Designing a nanobody against a YlxR domain-containing protein

How does a binder hold a surface with little exposed hydrocarbon to grip? This site, on a YlxR domain-containing protein from Propionibacteriaceae, mixes histidines, cysteines and charged side chains with stretches of accessible backbone. A nanobody must fit those shapes while replacing the hydrogen bonds that the polar groups would otherwise make with water.

Target sequence: MNPQRTCIGCRAVDDQTTLVRLVRQGVTVVDGTSPRLPGRGAYVHSHCLELAERRHAIRRAFGPGAELDPAARSVILRSGS

Starting nanobody: QVQLVESGGGLVQPGGSLRLSCAASGSVSSIFLMGWYRQAPGEQRESVASMFSDGTTVYADSVKGRFTISRDNAKNTVALQMNSLKPEDTAVYYCHAIVTQRGQNRAYWGQGTQVTVSS

The predicted pose of the binder on its target:
């Protein structure tokens, strides 16, 4: 049985295995899906990442100053999770 | 409740084409997004192509230029035209939809259809 999580982009609840797990490390937000990184996670469909950015959802989830690591962003946008 | 019904999978030779179709039915107020995921044995499920209600499309890099997602709004259907198929495209393809119902977005999944690209 797979946990259900809310995508911060589209706000739909979906199977965690279809979502990317984001984790804040300092001021930088990275992909914490595999290996699973410690800390509070927020979840997003890869196809919703740009929507999440437009809605400022990463800063809403992780607080002021949080920014998605450009390398992580590039990888997430290139592939489905 | 919303049901997604897929069709069009099958066996095709490398370089061939297939067209997948997915129809949404039931309590559909508005479709926020429809698209396709795929999963090969031993692999994670990955997003392939998606279309938002405003017509914006997102493709995985591995399929860009070969696959085209399209939509027939009158029938609440989405299609995936798959050209120049390669053995690595072999997977179960799942229809995926995000539907807005009473101001809330909900995810729905089809049953999957097998696509096999083999000589």
């Amino acid at each position: 049985m797979n946990p259900q999580r809310t995508c911060i982009g589209c706000r739909a609840v979906d199977d965690q295995t279809t979502l990317v797990r984001l984790v804040r490390q300092g001021v930088t937000v990275v992909d914490g899906t595999s290996p699973r990184l410690p800390g509070r996670g927020a979840y997003v469909h890869s196809h919703c990442l740009e929507l999440a950015e437009r809605r400022h959802a990463i800063r809403r989830a992780f607080g002021p100053g949080a920014e998605l690591d450009p390398a992580a962003r590039s990888v997430i946008l290139r592939s489905g999770s | 409740q919303v049901q997604l019904v897929e069709s069009g999978g099958g066996l095709v030779q490398p370089g061939g084409s297939l067209r997948l179709s997915c129809a949404a039915s039931g309590s559909v107020s508005s479709i926020f997004l429809m698209g396709w995921y795929r999963q090969a044995p031993g692999e994670q499920r990955e997003s392939v192509a998606s279309m938002f209600s405003d017509g914006t499309t997102v493709y995985a890099d591995s399929v860009k230029g070969r696959f085209t997602i399209s939509r027939d709004n009158a029938k609440n259907t989405v299609a995936l035209q798959m050209n120049s198929l390669k053995p690595e495209d072999t997977a179960v393809y799942y229809c995926h939809a995000i539907v807005t119902q009473r101001g809330q977005n909900r995810a729905y999944w089809g049953q999957g259809t097998q696509v096999t690209v083999s000589s």

All structures and binding outcomes here are computed rather than measured. Numbering runs sequentially along each chain, not by an antibody scheme, and residues belong to the nanobody unless marked as the target's.

The starting design, our initial lead, gathers L33, Y37, S47, S50 and V58 around target H47. Its CDR3 loop covers target C10, A12, D14 and H45, while framework D61 pairs its backbone with that of target R78.

Problem: What is the predicted net effect on binding of I98V in CDR3?

Solution: A predicted net gain, and this variant becomes the current lead. Valine is one carbon smaller than isoleucine but still meets target C10 and A12. Elsewhere, F52 settles against target H47 and C48, and S47 replaces E46 beside target G80. The smaller side chain may let the nanobody seat differently.

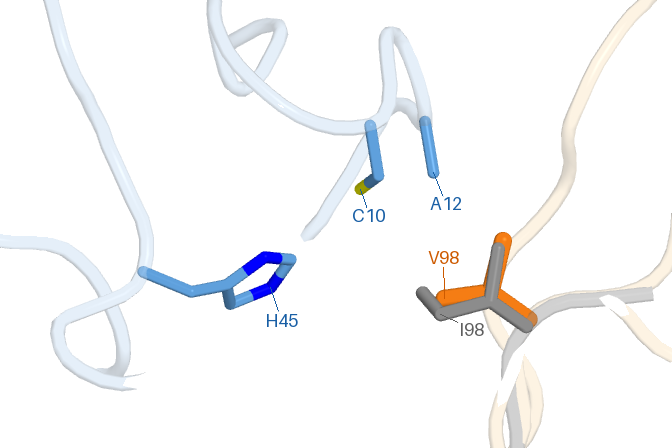
I98V beside target C10, A12 and H45, with the old side chain gray, the new one orange and target residues blue. Dashes in these pictures mark polar contacts in a single prediction; the text follows the consensus of the predictions, so the two can differ.

Problem: Does V58M in CDR2 improve modelled binding, or is it a liability?

Solution: It is a predicted liability, so the lead stays. The longer, more flexible methionine rests against target H47 just as valine does, and the contacts do not explain the loss.

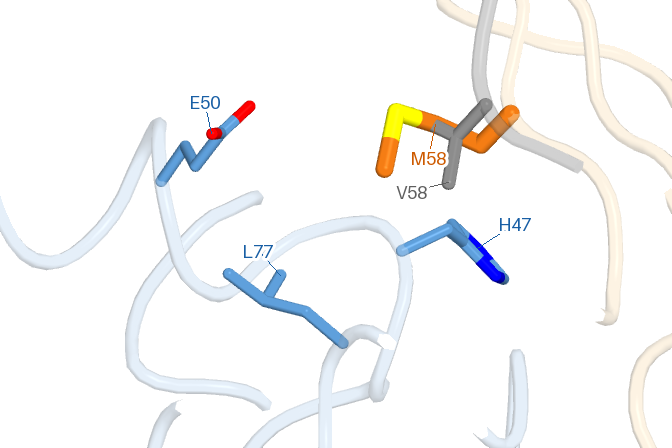
V58M with target H47, E50 and L77.

Problem: How does V58M/V98I/A107S stack up against the current lead?

Solution: Ahead of it in predicted binding, and all three mutations carry forward. In CDR3, S107 keeps alanine's contact with target D14 and adds a hydrogen bond, a natural pairing of hydroxyl and carboxylate. The restored I98 meets target C10 but leaves A12, and M58 stays against target H47. The pose shifts, with framework Y37 now hydrogen bonding to the backbone of target S46 and H47, while S47 loses its bond to target H47 and F32 leaves target C10. This variant alone cannot divide the credit among its mutations.

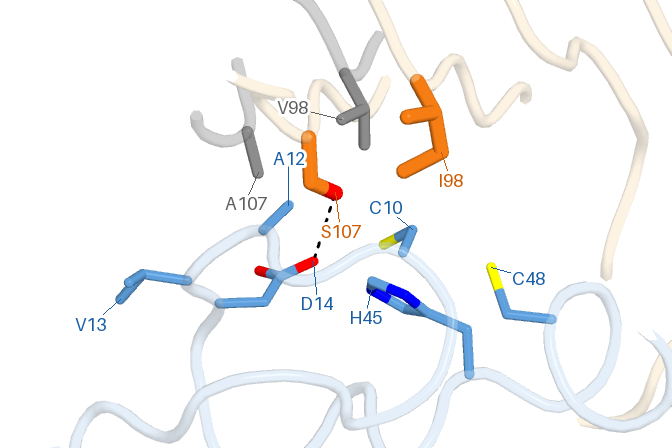
A107S and V98I with target C10, A12, D14 and H45.

Problem: After M58V, how well is this nanobody expected to bind?

Solution: Probably far less well, so M58 stays. Valine makes no lasting contact with the target, and Y37 loses its fit against target S46 and its bond to the backbone of target H47, although D61 gains contact with target R78. The preference at position 58 has reversed, perhaps because the shifted pose needs methionine's reach.

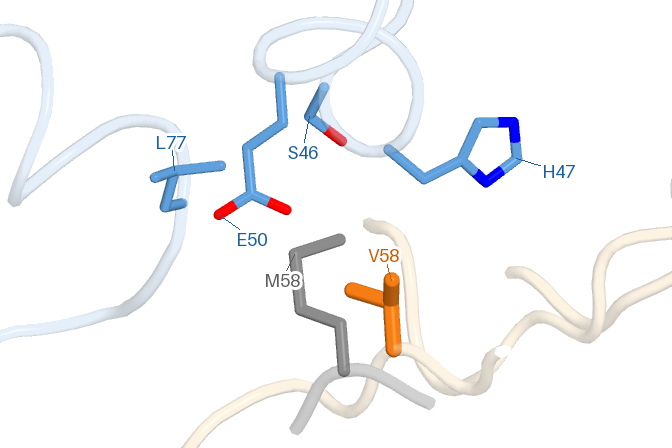
M58V with target S46, H47, E50 and L77.

Problem: How would L33F in CDR1 change engagement with the target?

Solution: It greatly weakens predicted engagement and is dropped. Leucine lies against target H47, whereas the phenylalanine variant cannot be placed reliably on the target. A rigid ring may be too bulky among the side chains surrounding that histidine.

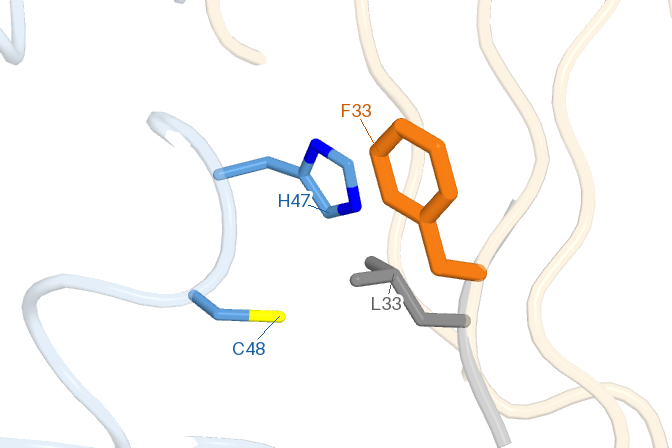
L33F with target H47 and C48.

Problem: Would you expect L33K/G35T/S107H to bind more tightly or more loosely than the current lead?

Solution: Much more loosely, by prediction, and the lead stands. Lysine puts a charge where leucine meets target H47, threonine adds bulk at a CDR1 glycine with no stable target contact, and histidine replaces the hydroxyl bonded to target D14. No dependable complex emerges, and any of the three could be responsible.

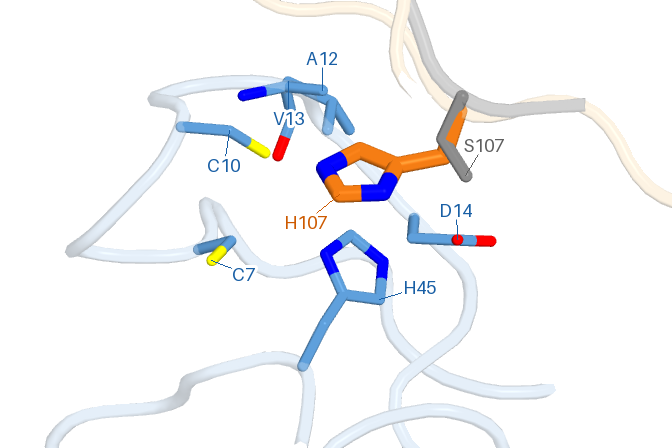
S107H, laid onto the earlier design's pose, with target C10, A12, D14 and H45.

Problem: What is the net effect on computed binding of F52K in CDR2?

Solution: A large predicted loss, so the lead is unchanged. Phenylalanine only grazes target H47, while lysine brings a positive charge close to target R54, suggesting repulsion. Y37 also loses its bonds to the backbone of target S46 and H47. A new salt bridge between D61 and target R78 apparently cannot compensate.

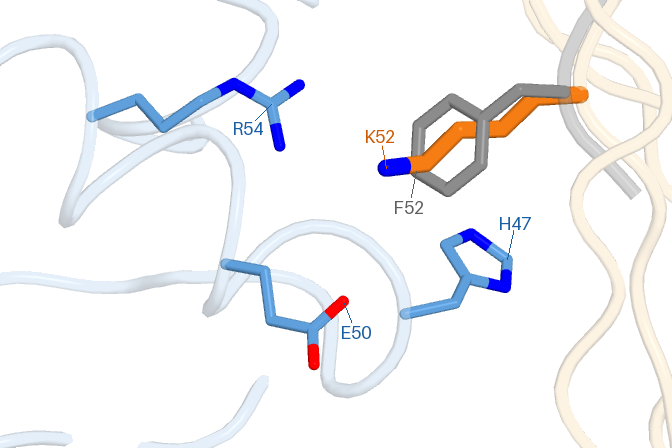
F52K with target H47, E50 and R54.

Problem: Is R106Q in CDR3 an improvement or a liability?

Solution: Neither; it is predicted to be about neutral and is not kept. Arginine and glutamine each just brush target A12, so the charge here seems to matter little. Framework Q44 loses contact with target S34 at no evident cost.

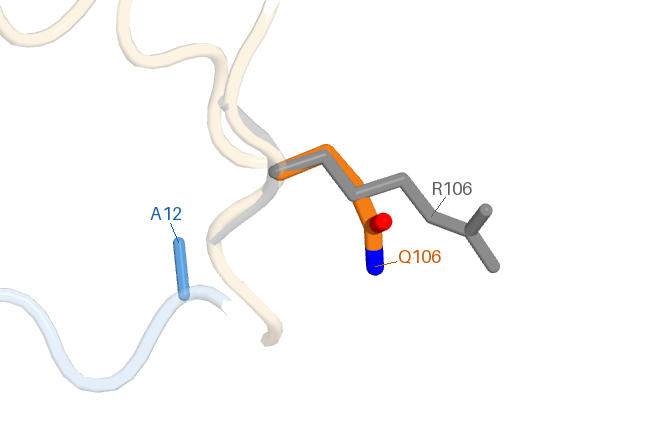
R106Q with target A12.

Problem: How does M58W compare with the current lead?

Solution: It falls behind in predicted binding and is set aside. Methionine meets target H47, and tryptophan also reaches target S46 and G80. But the pose shifts, and Y37 trades its bonds to the backbone of target S46 and H47 for the backbone of target T18. The large ring may gain its extra contact at the expense of a better overall arrangement.

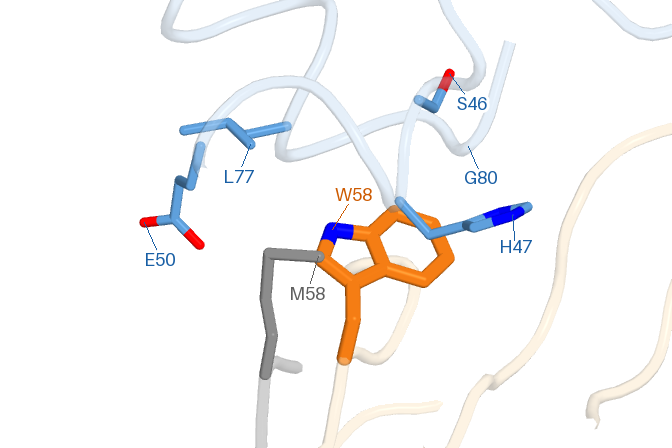
M58W with target S46, H47 and G80.

Problem: After H96S in CDR3, how well is the nanobody expected to bind?

Solution: Probably much less well, so H96 stays. This histidine sits against target H45, and with serine the nanobody finds no well-defined position. Serine is still polar, but it is presumably too small to supply the ring's contact surface.

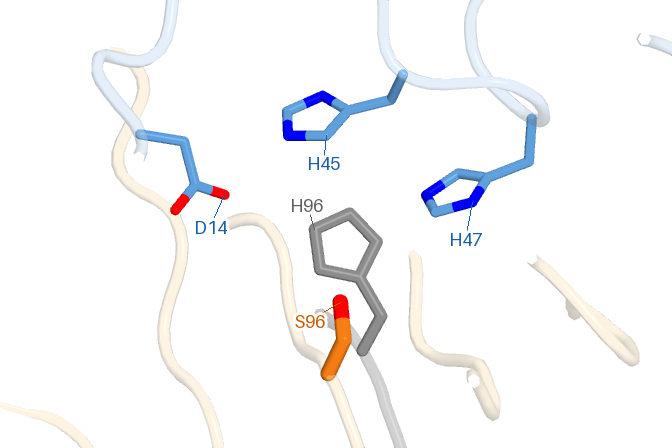
H96S with target D14, H45 and H47.

Problem: How would S107R change engagement with the target?

Solution: It sharply weakens modelled engagement and is discarded. Arginine could in principle replace serine's hydrogen bond to target D14 with a salt bridge, yet no convincing complex forms. Complementary charge is of little use if the side chain has no room, which may be the case here.

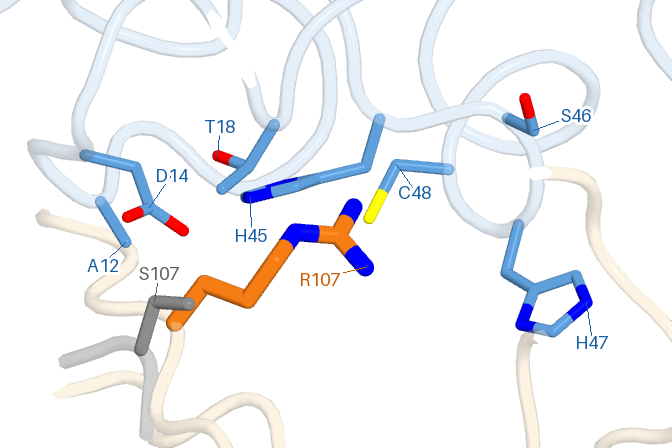
S107R, laid onto the earlier design's pose, with target D14, T18, H45 and H47.

Problem: Can you tell whether I98L is predicted to bind more tightly or more loosely than the current lead?

Solution: Far more loosely in the prediction, so I98 remains. Isoleucine touches target C10, while leucine leaves the nanobody's placement uncertain. The two are equal in size, so shape is the likely issue: isoleucine and valine branch next to the backbone, and leucine branches one carbon farther out.

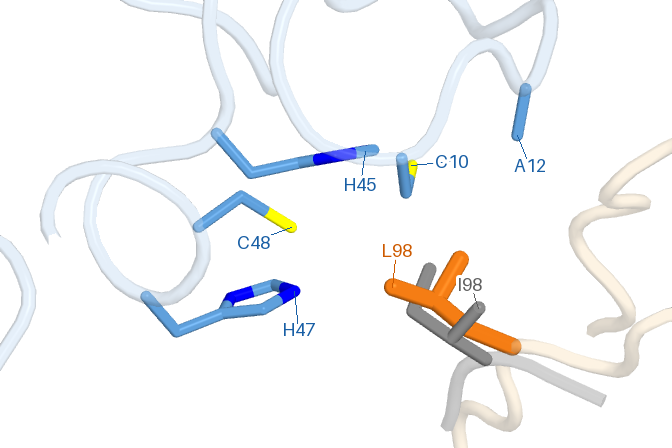
I98L with target C10, A12 and H45.

Problem: What net effect does F52P have on predicted binding?

Solution: A predicted gain, making this variant the current lead. Proline gives up phenylalanine's glancing contact with target H47 and makes no stable contact of its own. Nearby D54, however, forms a salt bridge with target R54. S47 exchanges simple contact with target H47 for a hydrogen bond, and D61 bonds to target S79. Proline restricts the backbone and may hold CDR2 in a helpful shape, without the positive charge that lysine brings.

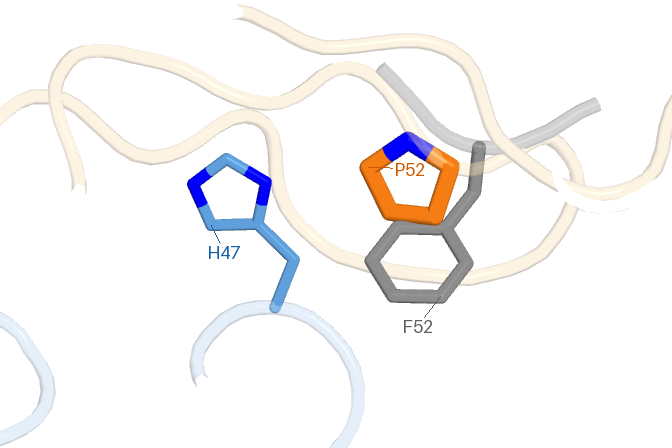
F52P with target H47.

Problem: Does N105W in CDR3 help modelled binding, or is it a liability?

Solution: It is a severe predicted liability, and N105 stays. Asparagine's small amide hydrogen bonds to the backbone of target C10. Tryptophan probably cannot reproduce that geometry with its large ring, though this variant gives no trustworthy structure to inspect.

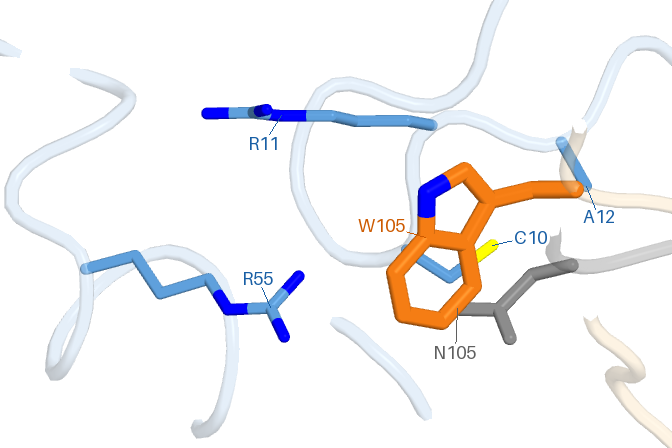
N105W with target C10, R11, A12 and R55.

Problem: How does S107A stack up against the current lead?

Solution: Far behind in predicted binding, so serine is retained. Alanine still touches target D14 but cannot hydrogen bond to it. The pose shifts, and Y37 leaves the backbone of target S46 and H47 to lie against target T18. Only a hydroxyl has been removed, which suggests that its bond helps orient the whole nanobody.

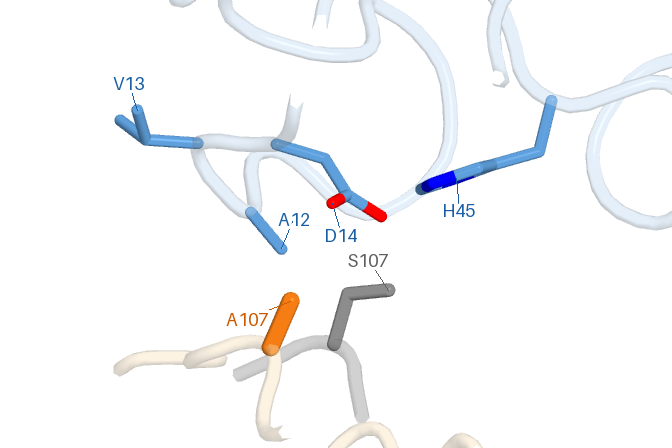
S107A with target A12, V13, D14 and H45.

Problem: After G35A/S50T/I98V, how well is the nanobody expected to bind?

Solution: Probably far less well, and the lead holds. In the lead, G35 skims target H47, S50 in CDR2 rests against it, and I98 meets target C10. The variant has no reliable placement. Added methyl groups at positions 35 and 50 may crowd the histidine, but valine's earlier success at 98 need not carry over to this pose, so no single mutation can be blamed.

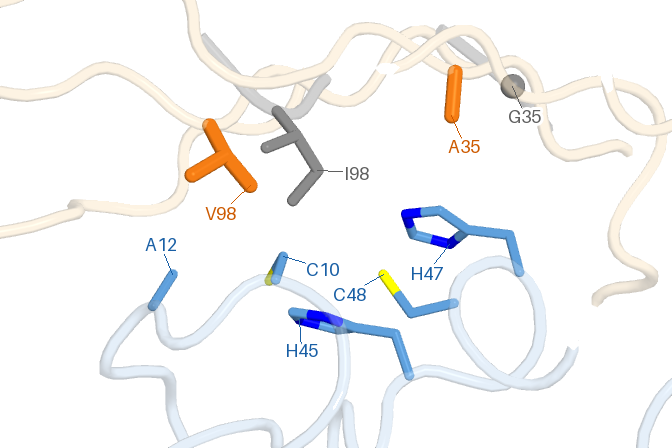
I98V and G35A with target C10, A12, H45 and H47.

The best design overall carries F52P/V58M/A107S relative to the start. It is predicted to bind far better than the starting nanobody, with a confidently modelled interface.

Final nanobody: QVQLVESGGGLVQPGGSLRLSCAASGSVSSIFLMGWYRQAPGEQRESVASMPSDGTTMYADSVKGRFTISRDNAKNTVALQMNSLKPEDTAVYYCHAIVTQRGQNRSYWGQGTQVTVSS

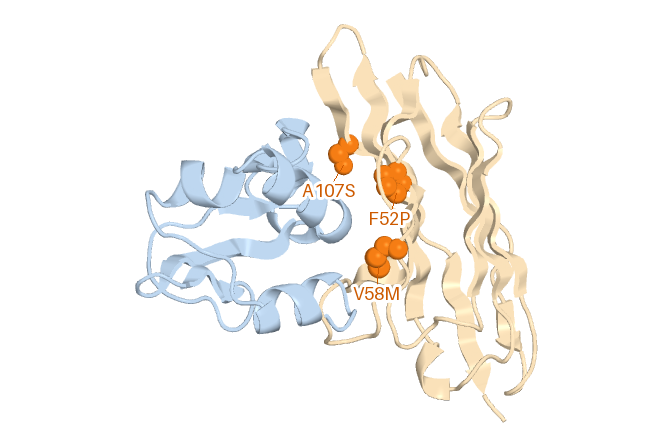
The final complex, with the target pale blue, the nanobody pale orange and side chains that differ from the start as orange spheres.

What does this target want from a binder? The predictions favor well-placed hydrogen bonds and closely fitting side chains. Target D14 is best served by a small hydroxyl at 107, alongside a bond from framework W109. Around target C10 and H45, they favor an amide at 105, a histidine ring at 96 and a hydrophobic residue branched next to the backbone at 98, isoleucine in the final pose.

Around target H47, the favored arrangement keeps L33, S47 and S50 close, with Y37 bonded to the target backbone. Flexible methionine suits position 58 once I98 and S107 are present, although it is not among the final direct contacts. Proline at 52 accompanies the salt bridge from D54 to target R54, while framework E46 and D61 engage the target's R78 to G80 loop. The predictions argue against positive charge near target R54, bulkier residues at 33, 105 and 107, tryptophan at 58, leucine at 98, and removing either the ring at 96 or the hydroxyl at 107.